User: How does an antibody grip a surface where bulky aromatic rings sit among charged arginines? The target is a von Hippel-Lindau disease tumour suppressor beta domain-containing protein from Micromonospora, possibly one domain of it.

Target: MRSTGGGRSTYVDFVNARRERVVVYWLDWDGRRRQYRTLGPGESYRQQTYVGHPWVVTNDRGWALACFQPEPETRRAVVR

Starting Fv: VH: QVQLQESGPGLVKPSQTLSLTCSFSGFSDPIDYHEFGWIRQPSGKGLEWLAYINGDDTTYYNPSLKSRLTISKDTSKNQVSLKITSVTAADTAVYFCARVNLYILDYWGQGTLVTVSS VL: DIQMTQSTSSLSASVGDRVTITCRASQRISKGFAWYQQKPGKAVKLLIYYTSRLQSGVPSRFSGSGSGTDYTLTISSLQQEDFATYFCQQIYDYPFTFGQGTKLEIK

Co-folded model of the target and the binder:
Amino acid sequence: MRSTGGGRSTYVDFVNARRERVVVYWLDWDGRRRQYRTLGPGESYRQQTYVGHPWVVTNDRGWALACFQPEPETRRAVVR
Amino acid sequence: QVQLQESGPGLVKPSQTLSLTCSFSGFSDPIDYHEFGWIRQPSGKGLEWLAYINGDDTTYYNPSLKSRLTISKDTSKNQVSLKITSVTAADTAVYFCARVNLYILDYWGQGTLVTVSS
Amino acid sequence: DIQMTQSTSSLSASVGDRVTITCRASQRISKGFAWYQQKPGKAVKLLIYYTSRLQSGVPSRFSGSGSGTDYTLTISSLQQEDFATYFCQQIYDYPFTFGQGTKLEIK
């Protein structure tokens, strides 16, 4: 997955519902991971982004746990 | 309305440390949800990217100045700071802070002039 | 480092002219590219992001295009307020370098 042309500005609320730390990455125009945030167990934060800009959440070993696509409305992205 | 305002010493002597502060207002979200950067422009010259800081305080520095730069955030004061150590006349410039949205500099401050002179 | 080259440092034009400003990257930079406007004593203004997206509040006479290494900013009918210096920037790879600037002057 990779970012496409800039869509509308929006937000994603990332929520770590796991018992382990996770790492939040933006996937750029070539699908490269750009790190934005680490979240401890139960932590959350709001991320500004654009529609068409996918995000990947990994564990500490870099294993992908989930991928999220921003929507025009602010949405929760829960990692279980 | 979003506003960014740079604050700096105006005049700094060679070999000293230059300290700059950027104050943010008009954001509806906490400052740690946002990314910020510093850019400078020597007189009559182009823009030079200096540093970015993201939401988890990961920092990116211009490699040509990396050993002399420190960027930091103070979320309790809605401020981002830049320090440049061991300044010379080559560090004389207008310094800008800006908000970063996925690497886009969408709001800039007015800039503050710093002169390095004996 | 990716070098951004604006081969024209200064350009003279008249109100009503169509103006094109170019920027060349030293390597391919996908869509990671933006244009900024600078006037003396003013905050720098974002005009175009991701190569061709118009920033909110920027007049529709501004447009951006390009691919690979070659990028352009076009002003379709120059207005008095458009006399300024224009900078390109790549945001594809660290460090995120700017072009040297193109000063647009009244003829």

Reply: It must cover the rings while giving buried polar groups partners. All structures and binding effects here are computed, not measured. Numbering is sequential along each chain, and antibody residues are marked heavy or light.

User: Heavy N101 rests against target Q48. Would N101T make a stronger or weaker candidate?

Reply: Neither; predicted binding is about equal, so the start stays. Threonine hydrogen-bonds to target Q48 and reaches Y50, perhaps offset by heavy Y33 leaving target Y45.

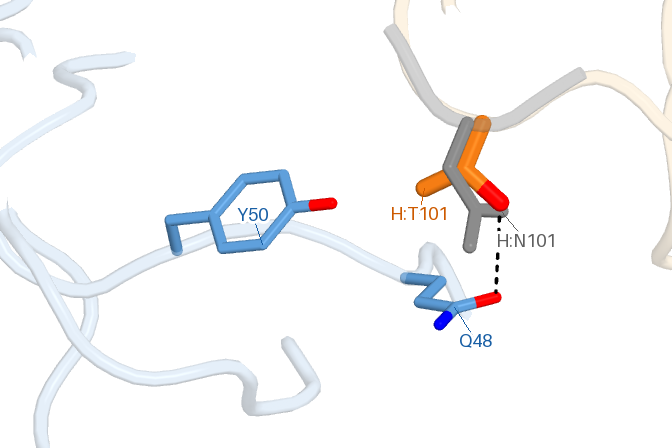
Heavy N101T near target Q48 and Y50, with the old side chain gray, the new orange and the target blue. Each close-up shows one of several predicted models, with close polar atoms joined by dashes; some don't hold up in repeat predictions, and the text doesn't count them.

User: Heavy L102 nestles among target W26, Y36, T49, Y50 and W55; light K31 meets target G5 and W29. What do heavy L102N and light K31W do to binding?

Reply: They weaken predicted binding. Tryptophan adds target T4, while asparagine hydrogen-bonds to target Y36 but loses T49 and W55, possibly underfilling that pocket.

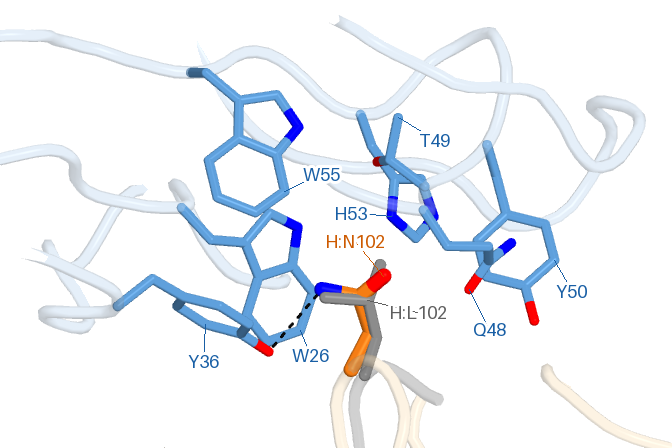
Heavy L102N among target W26, Y36, Y50 and W55.

User: Heavy N54 bonds to target Q35's backbone, heavy Y60 has no steady partner, and light S30 grazes target W29 and D30. Do heavy N54F, heavy Y60K and light S30G improve complementarity?

Reply: No, modelled binding is essentially unchanged, so they are dropped. Phenylalanine trades the hydrogen bond for contact with target Y36; lysine and glycine offer little contact.

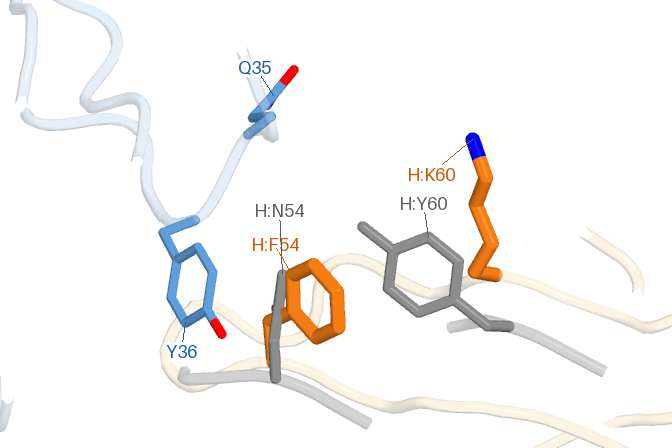
Heavy N54F and Y60K near target Q35 and Y36.

User: Heavy Y103, in CDR-H3, lies against target W26 and R34. Is Y103R stronger or weaker?

Reply: Stronger, by prediction, making it the best design so far. Arginine keeps target W26 but nears the like-charged R34. A new salt bridge from light D93 to target R34 may compensate.

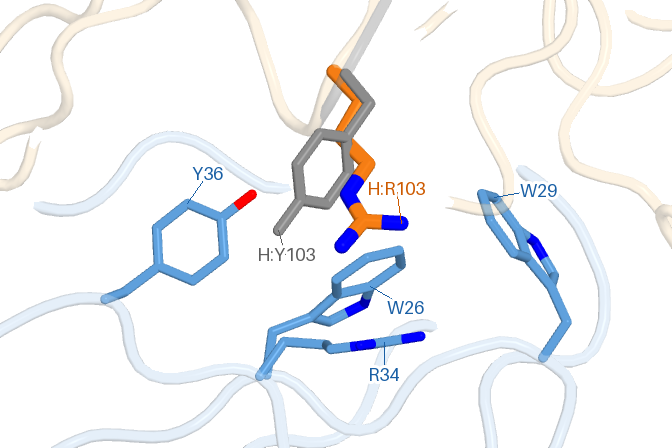
Heavy Y103R beside target W26 and R34.

User: Heavy N54 now skims target Y36, heavy L102 fills the aromatic pocket, and heavy R103 meets target W26. What do heavy N54F, L102H and R103E do?

Reply: They strengthen predicted binding, and all carry forward. Phenylalanine contacts target Y36. Histidine occupies the pocket while hydrogen-bonding to target Y36, T49 and H53. Glutamate forms a salt bridge with target R34 and bonds to Y36. Better polar matching probably helps, though this step isolates no swap.

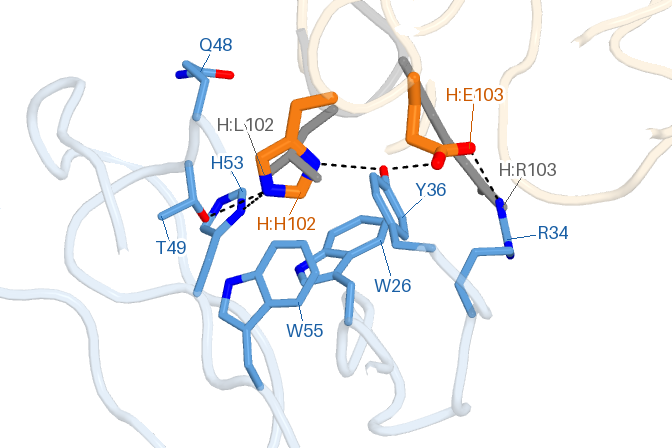
Heavy L102H and R103E among target R34, Y36, T49 and H53.

User: Heavy Y60 now bonds to target Q35's backbone, and light Y49, in the framework, leans on target Y50. Do heavy Y60K and light Y49I improve the fit?

Reply: No, predicted binding worsens greatly. Neither replacement holds the target, and heavy H102 loses bonds to target Y36 and H53. The framework ring may help support that pocket.

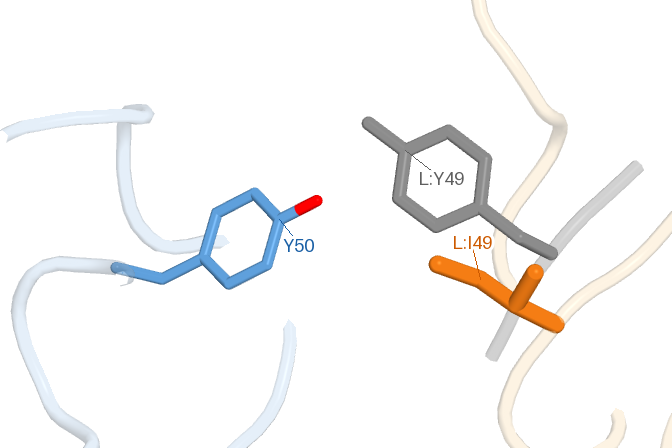
Light Y49I near target Y50.

User: Heavy T58 only brushes target Q35. Would T58S be stronger or weaker?

Reply: Much weaker, the predictions suggest. Serine loses that faint touch, while light D93 gains a salt bridge to target R34. These contacts don't explain the drop.

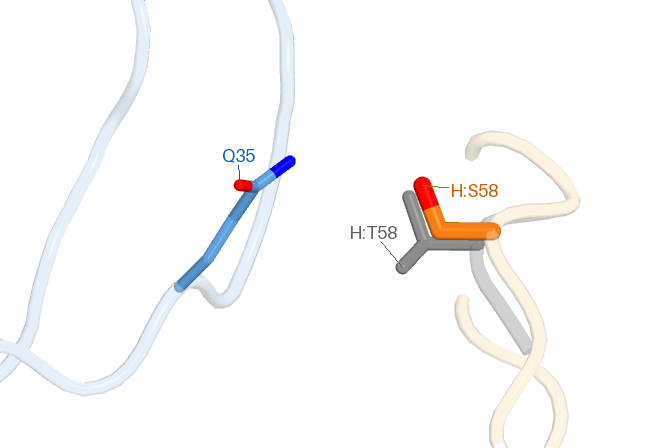
Heavy T58S near target Q35.

User: Heavy Y33 covers target Y45 and R46, heavy Y60 bonds to target Q35, and light S30 touches target W29. What happens with heavy Y33V, heavy Y60K and light S30G?

Reply: Computed binding falls sharply. Valine hardly reaches target R46 and Q48, lysine loses the bond, and glycine leaves target W29. Lost surface coverage is a plausible cause.

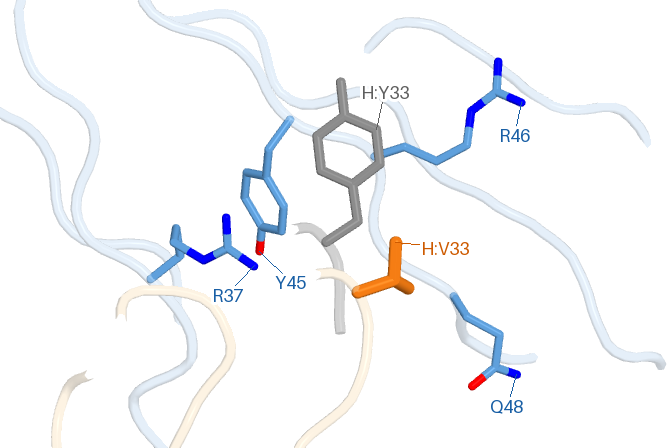
Heavy Y33V near target Y45, R46 and Q48.

User: Heavy G55, in CDR-H2, grazes target R37. Does G55W improve complementarity?

Reply: No, expected binding is far worse. Tryptophan engages target Y36 and R37, but heavy D32, Y33 and F54 each lose an interaction, suggesting that its bulk displaces neighbours.

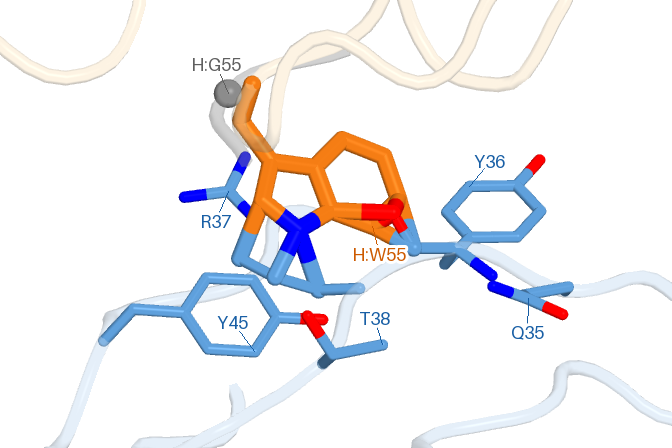
Heavy G55W beside target Y36 and R37.

User: Heavy E35 skims target Y36 and Q47, heavy E103 engages target W26, R34 and Y36, and light Y50 meets target W29, Y50 and H53. Stronger or weaker with heavy E35L, heavy E103D and light Y50N?

Reply: Far weaker, as modelled. Leucine contacts target Y36, but aspartate loses it despite keeping the salt bridge, and asparagine retains only target W29. The shorter side chains probably lack reach.

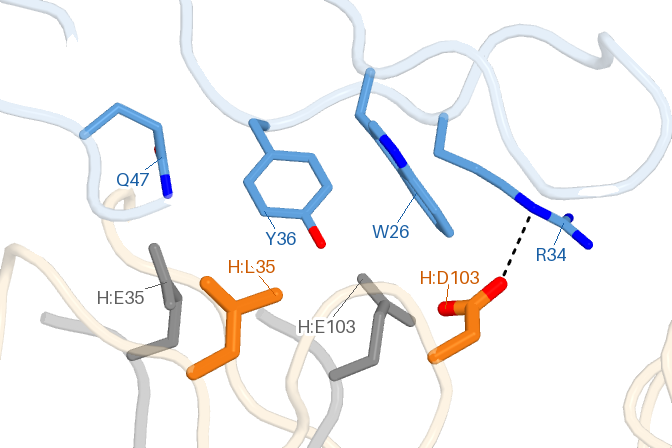
Heavy E103D and E35L near target W26, R34 and Y36.

User: Light K31 rests on target W29, while light Y94 and F96 brush target R34. What do light K31Y, Y94H and F96L do?

Reply: They greatly weaken predicted binding. Tyrosine adds target T4 and G5, histidine bonds to target R34, and leucine loses contact. Heavy H102 and E103 both lose hydrogen bonds to target Y36, which may outweigh the gains.

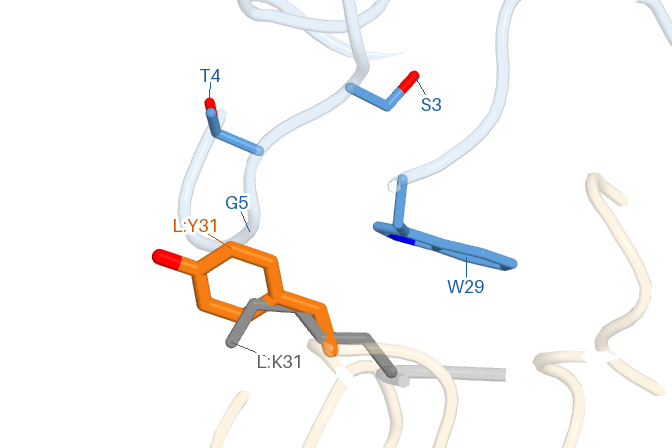
Light K31Y near target T4, G5 and W29.

User: Light Y50 sits against target W29, Y50 and H53, and light Y94 skims target R34. Do light Y50D and Y94W improve the fit?

Reply: No, computed binding is much worse. No reliable bound arrangement emerges, so the new contacts are unknown. Placing a charge among those rings may be costly.

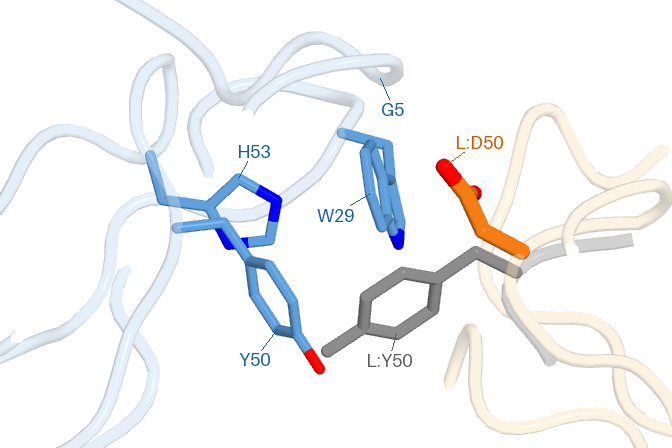
Light Y50D, overlaid on the earlier pose, near target W29, Y50 and H53.

User: Heavy Y33 covers target Y45 and R46; heavy H102 bonds to target Y36, T49 and H53. Is a variant with heavy Y33W and H102L stronger or weaker?

Reply: Weaker, by prediction. Tryptophan keeps the same partners, and leucine fills the pocket without hydrogen bonds, hinting that histidine's polarity matters.

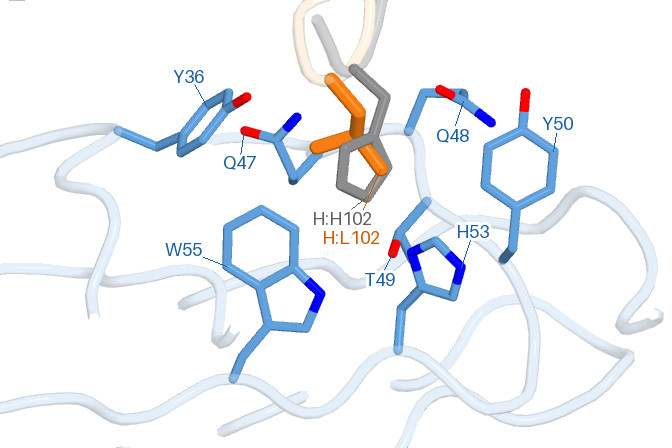
Heavy H102L among target Y36, T49 and H53.

User: Heavy E35 lightly touches target Y36 and Q47, and heavy Y60 bonds to target Q35's backbone. What do heavy E35I and Y60K do?

Reply: They strengthen modelled binding and join the best design so far. Isoleucine settles against target Y36, and light I91 regains target W29 and R34. Lysine has no steady partner, so replacing an acid beside a ring with a hydrophobic group seems the likelier cause, though neither swap is tested alone.

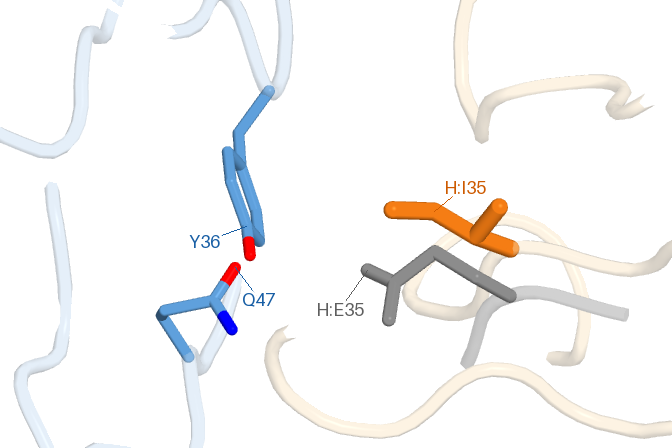
Heavy E35I near target Y36 and Q47.

User: Light G32 grazes target W29, light I91 holds target W29 and R34, and light D93 pairs with target R32. Do light G32R, I91V and D93G improve complementarity?

Reply: No, predicted binding drops steeply, with no dependable placement on the target. Crowding by arginine and removal of the salt-bridging acid are both possible reasons.

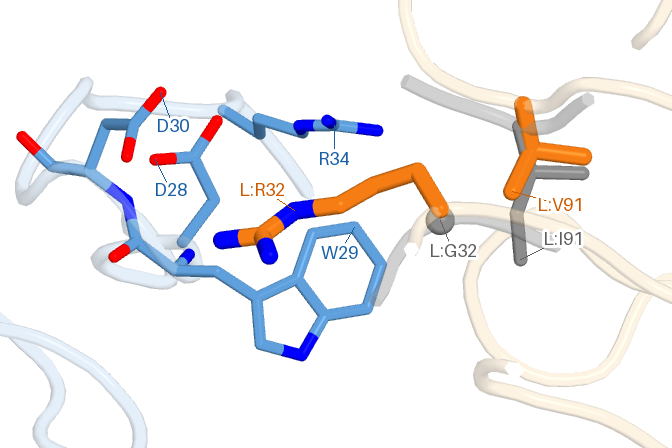
Light G32R and I91V, overlaid on the earlier pose, near target W29 and R34.

User: Light I91 touches target W29 and bonds through its backbone to target R34. Is I91V alone stronger or weaker?

Reply: Weaker, the predictions say. Valine keeps both contacts, but heavy H102 loses side-chain bonds to target Y36 and H53. The smaller residue may let the interface shift.

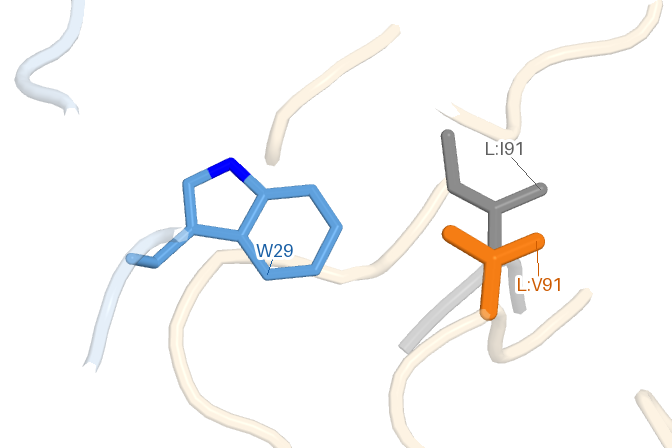
Light I91V beside target W29.

User: Heavy Y33 covers target Y45 and R46, heavy H102 bonds within the pocket, and heavy E103 holds target R34 and Y36. What do heavy Y33V, H102M and E103L do?

Reply: They severely weaken expected binding. Valine scarcely reaches target R46. Methionine and leucine keep close contact but give up the hydrogen bonds and salt bridge, which hydrophobic contact probably cannot replace.

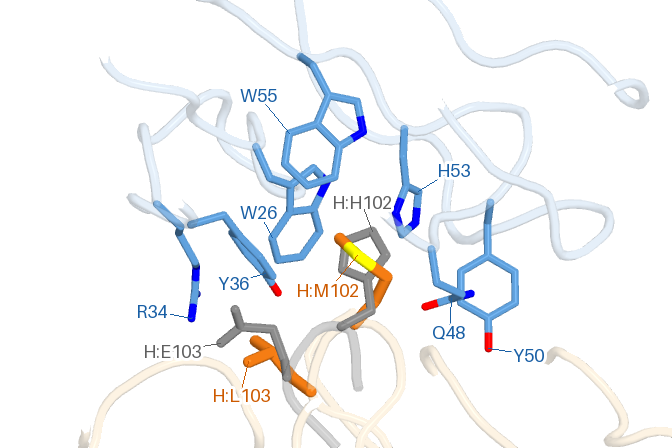
Heavy H102M and E103L among target W26, R34, Y36 and H53.

User: Which design is best overall?

Reply: The one with heavy E35I, N54F, Y60K, L102H and Y103E, and an unchanged light chain. It is predicted to bind far better than the start, with a confidently modelled interface.

Final Fv: VH: QVQLQESGPGLVKPSQTLSLTCSFSGFSDPIDYHIFGWIRQPSGKGLEWLAYIFGDDTTKYNPSLKSRLTISKDTSKNQVSLKITSVTAADTAVYFCARVNHEILDYWGQGTLVTVSS VL: DIQMTQSTSSLSASVGDRVTITCRASQRISKGFAWYQQKPGKAVKLLIYYTSRLQSGVPSRFSGSGSGTDYTLTISSLQQEDFATYFCQQIYDYPFTFGQGTKLEIK

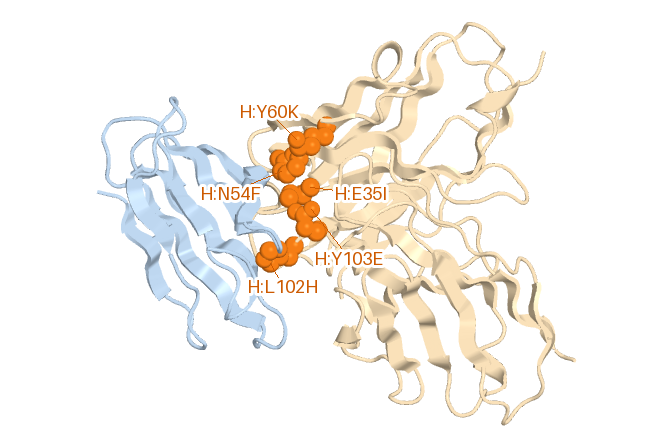
The final complex, with the target pale blue, the binder pale orange and changed side chains as orange spheres.

User: What does this target want from a binder?

Reply: The predictions favor a CDR-H3 that combines filling with polar bonding: histidine at heavy 102 in the aromatic pocket, and glutamate at heavy 103, long enough to reach both target R34 and Y36. Hydrophobic heavy I35 and F54 also meet target Y36. These swaps arrive in groups, so individual credit is uncertain.

Around that centre, they favor aromatic rings at heavy 33, light 49 and light 50, and isoleucine at light 91 against target W29. Complementary charges complete the interface: heavy D32 with target R37, light D93 with target R32, and light R28 with target D30.

They disfavor tryptophan at heavy 55, trimming heavy T58 or light I91, and combinations that remove those rings or the central hydrogen bonds, even when new contacts appear elsewhere.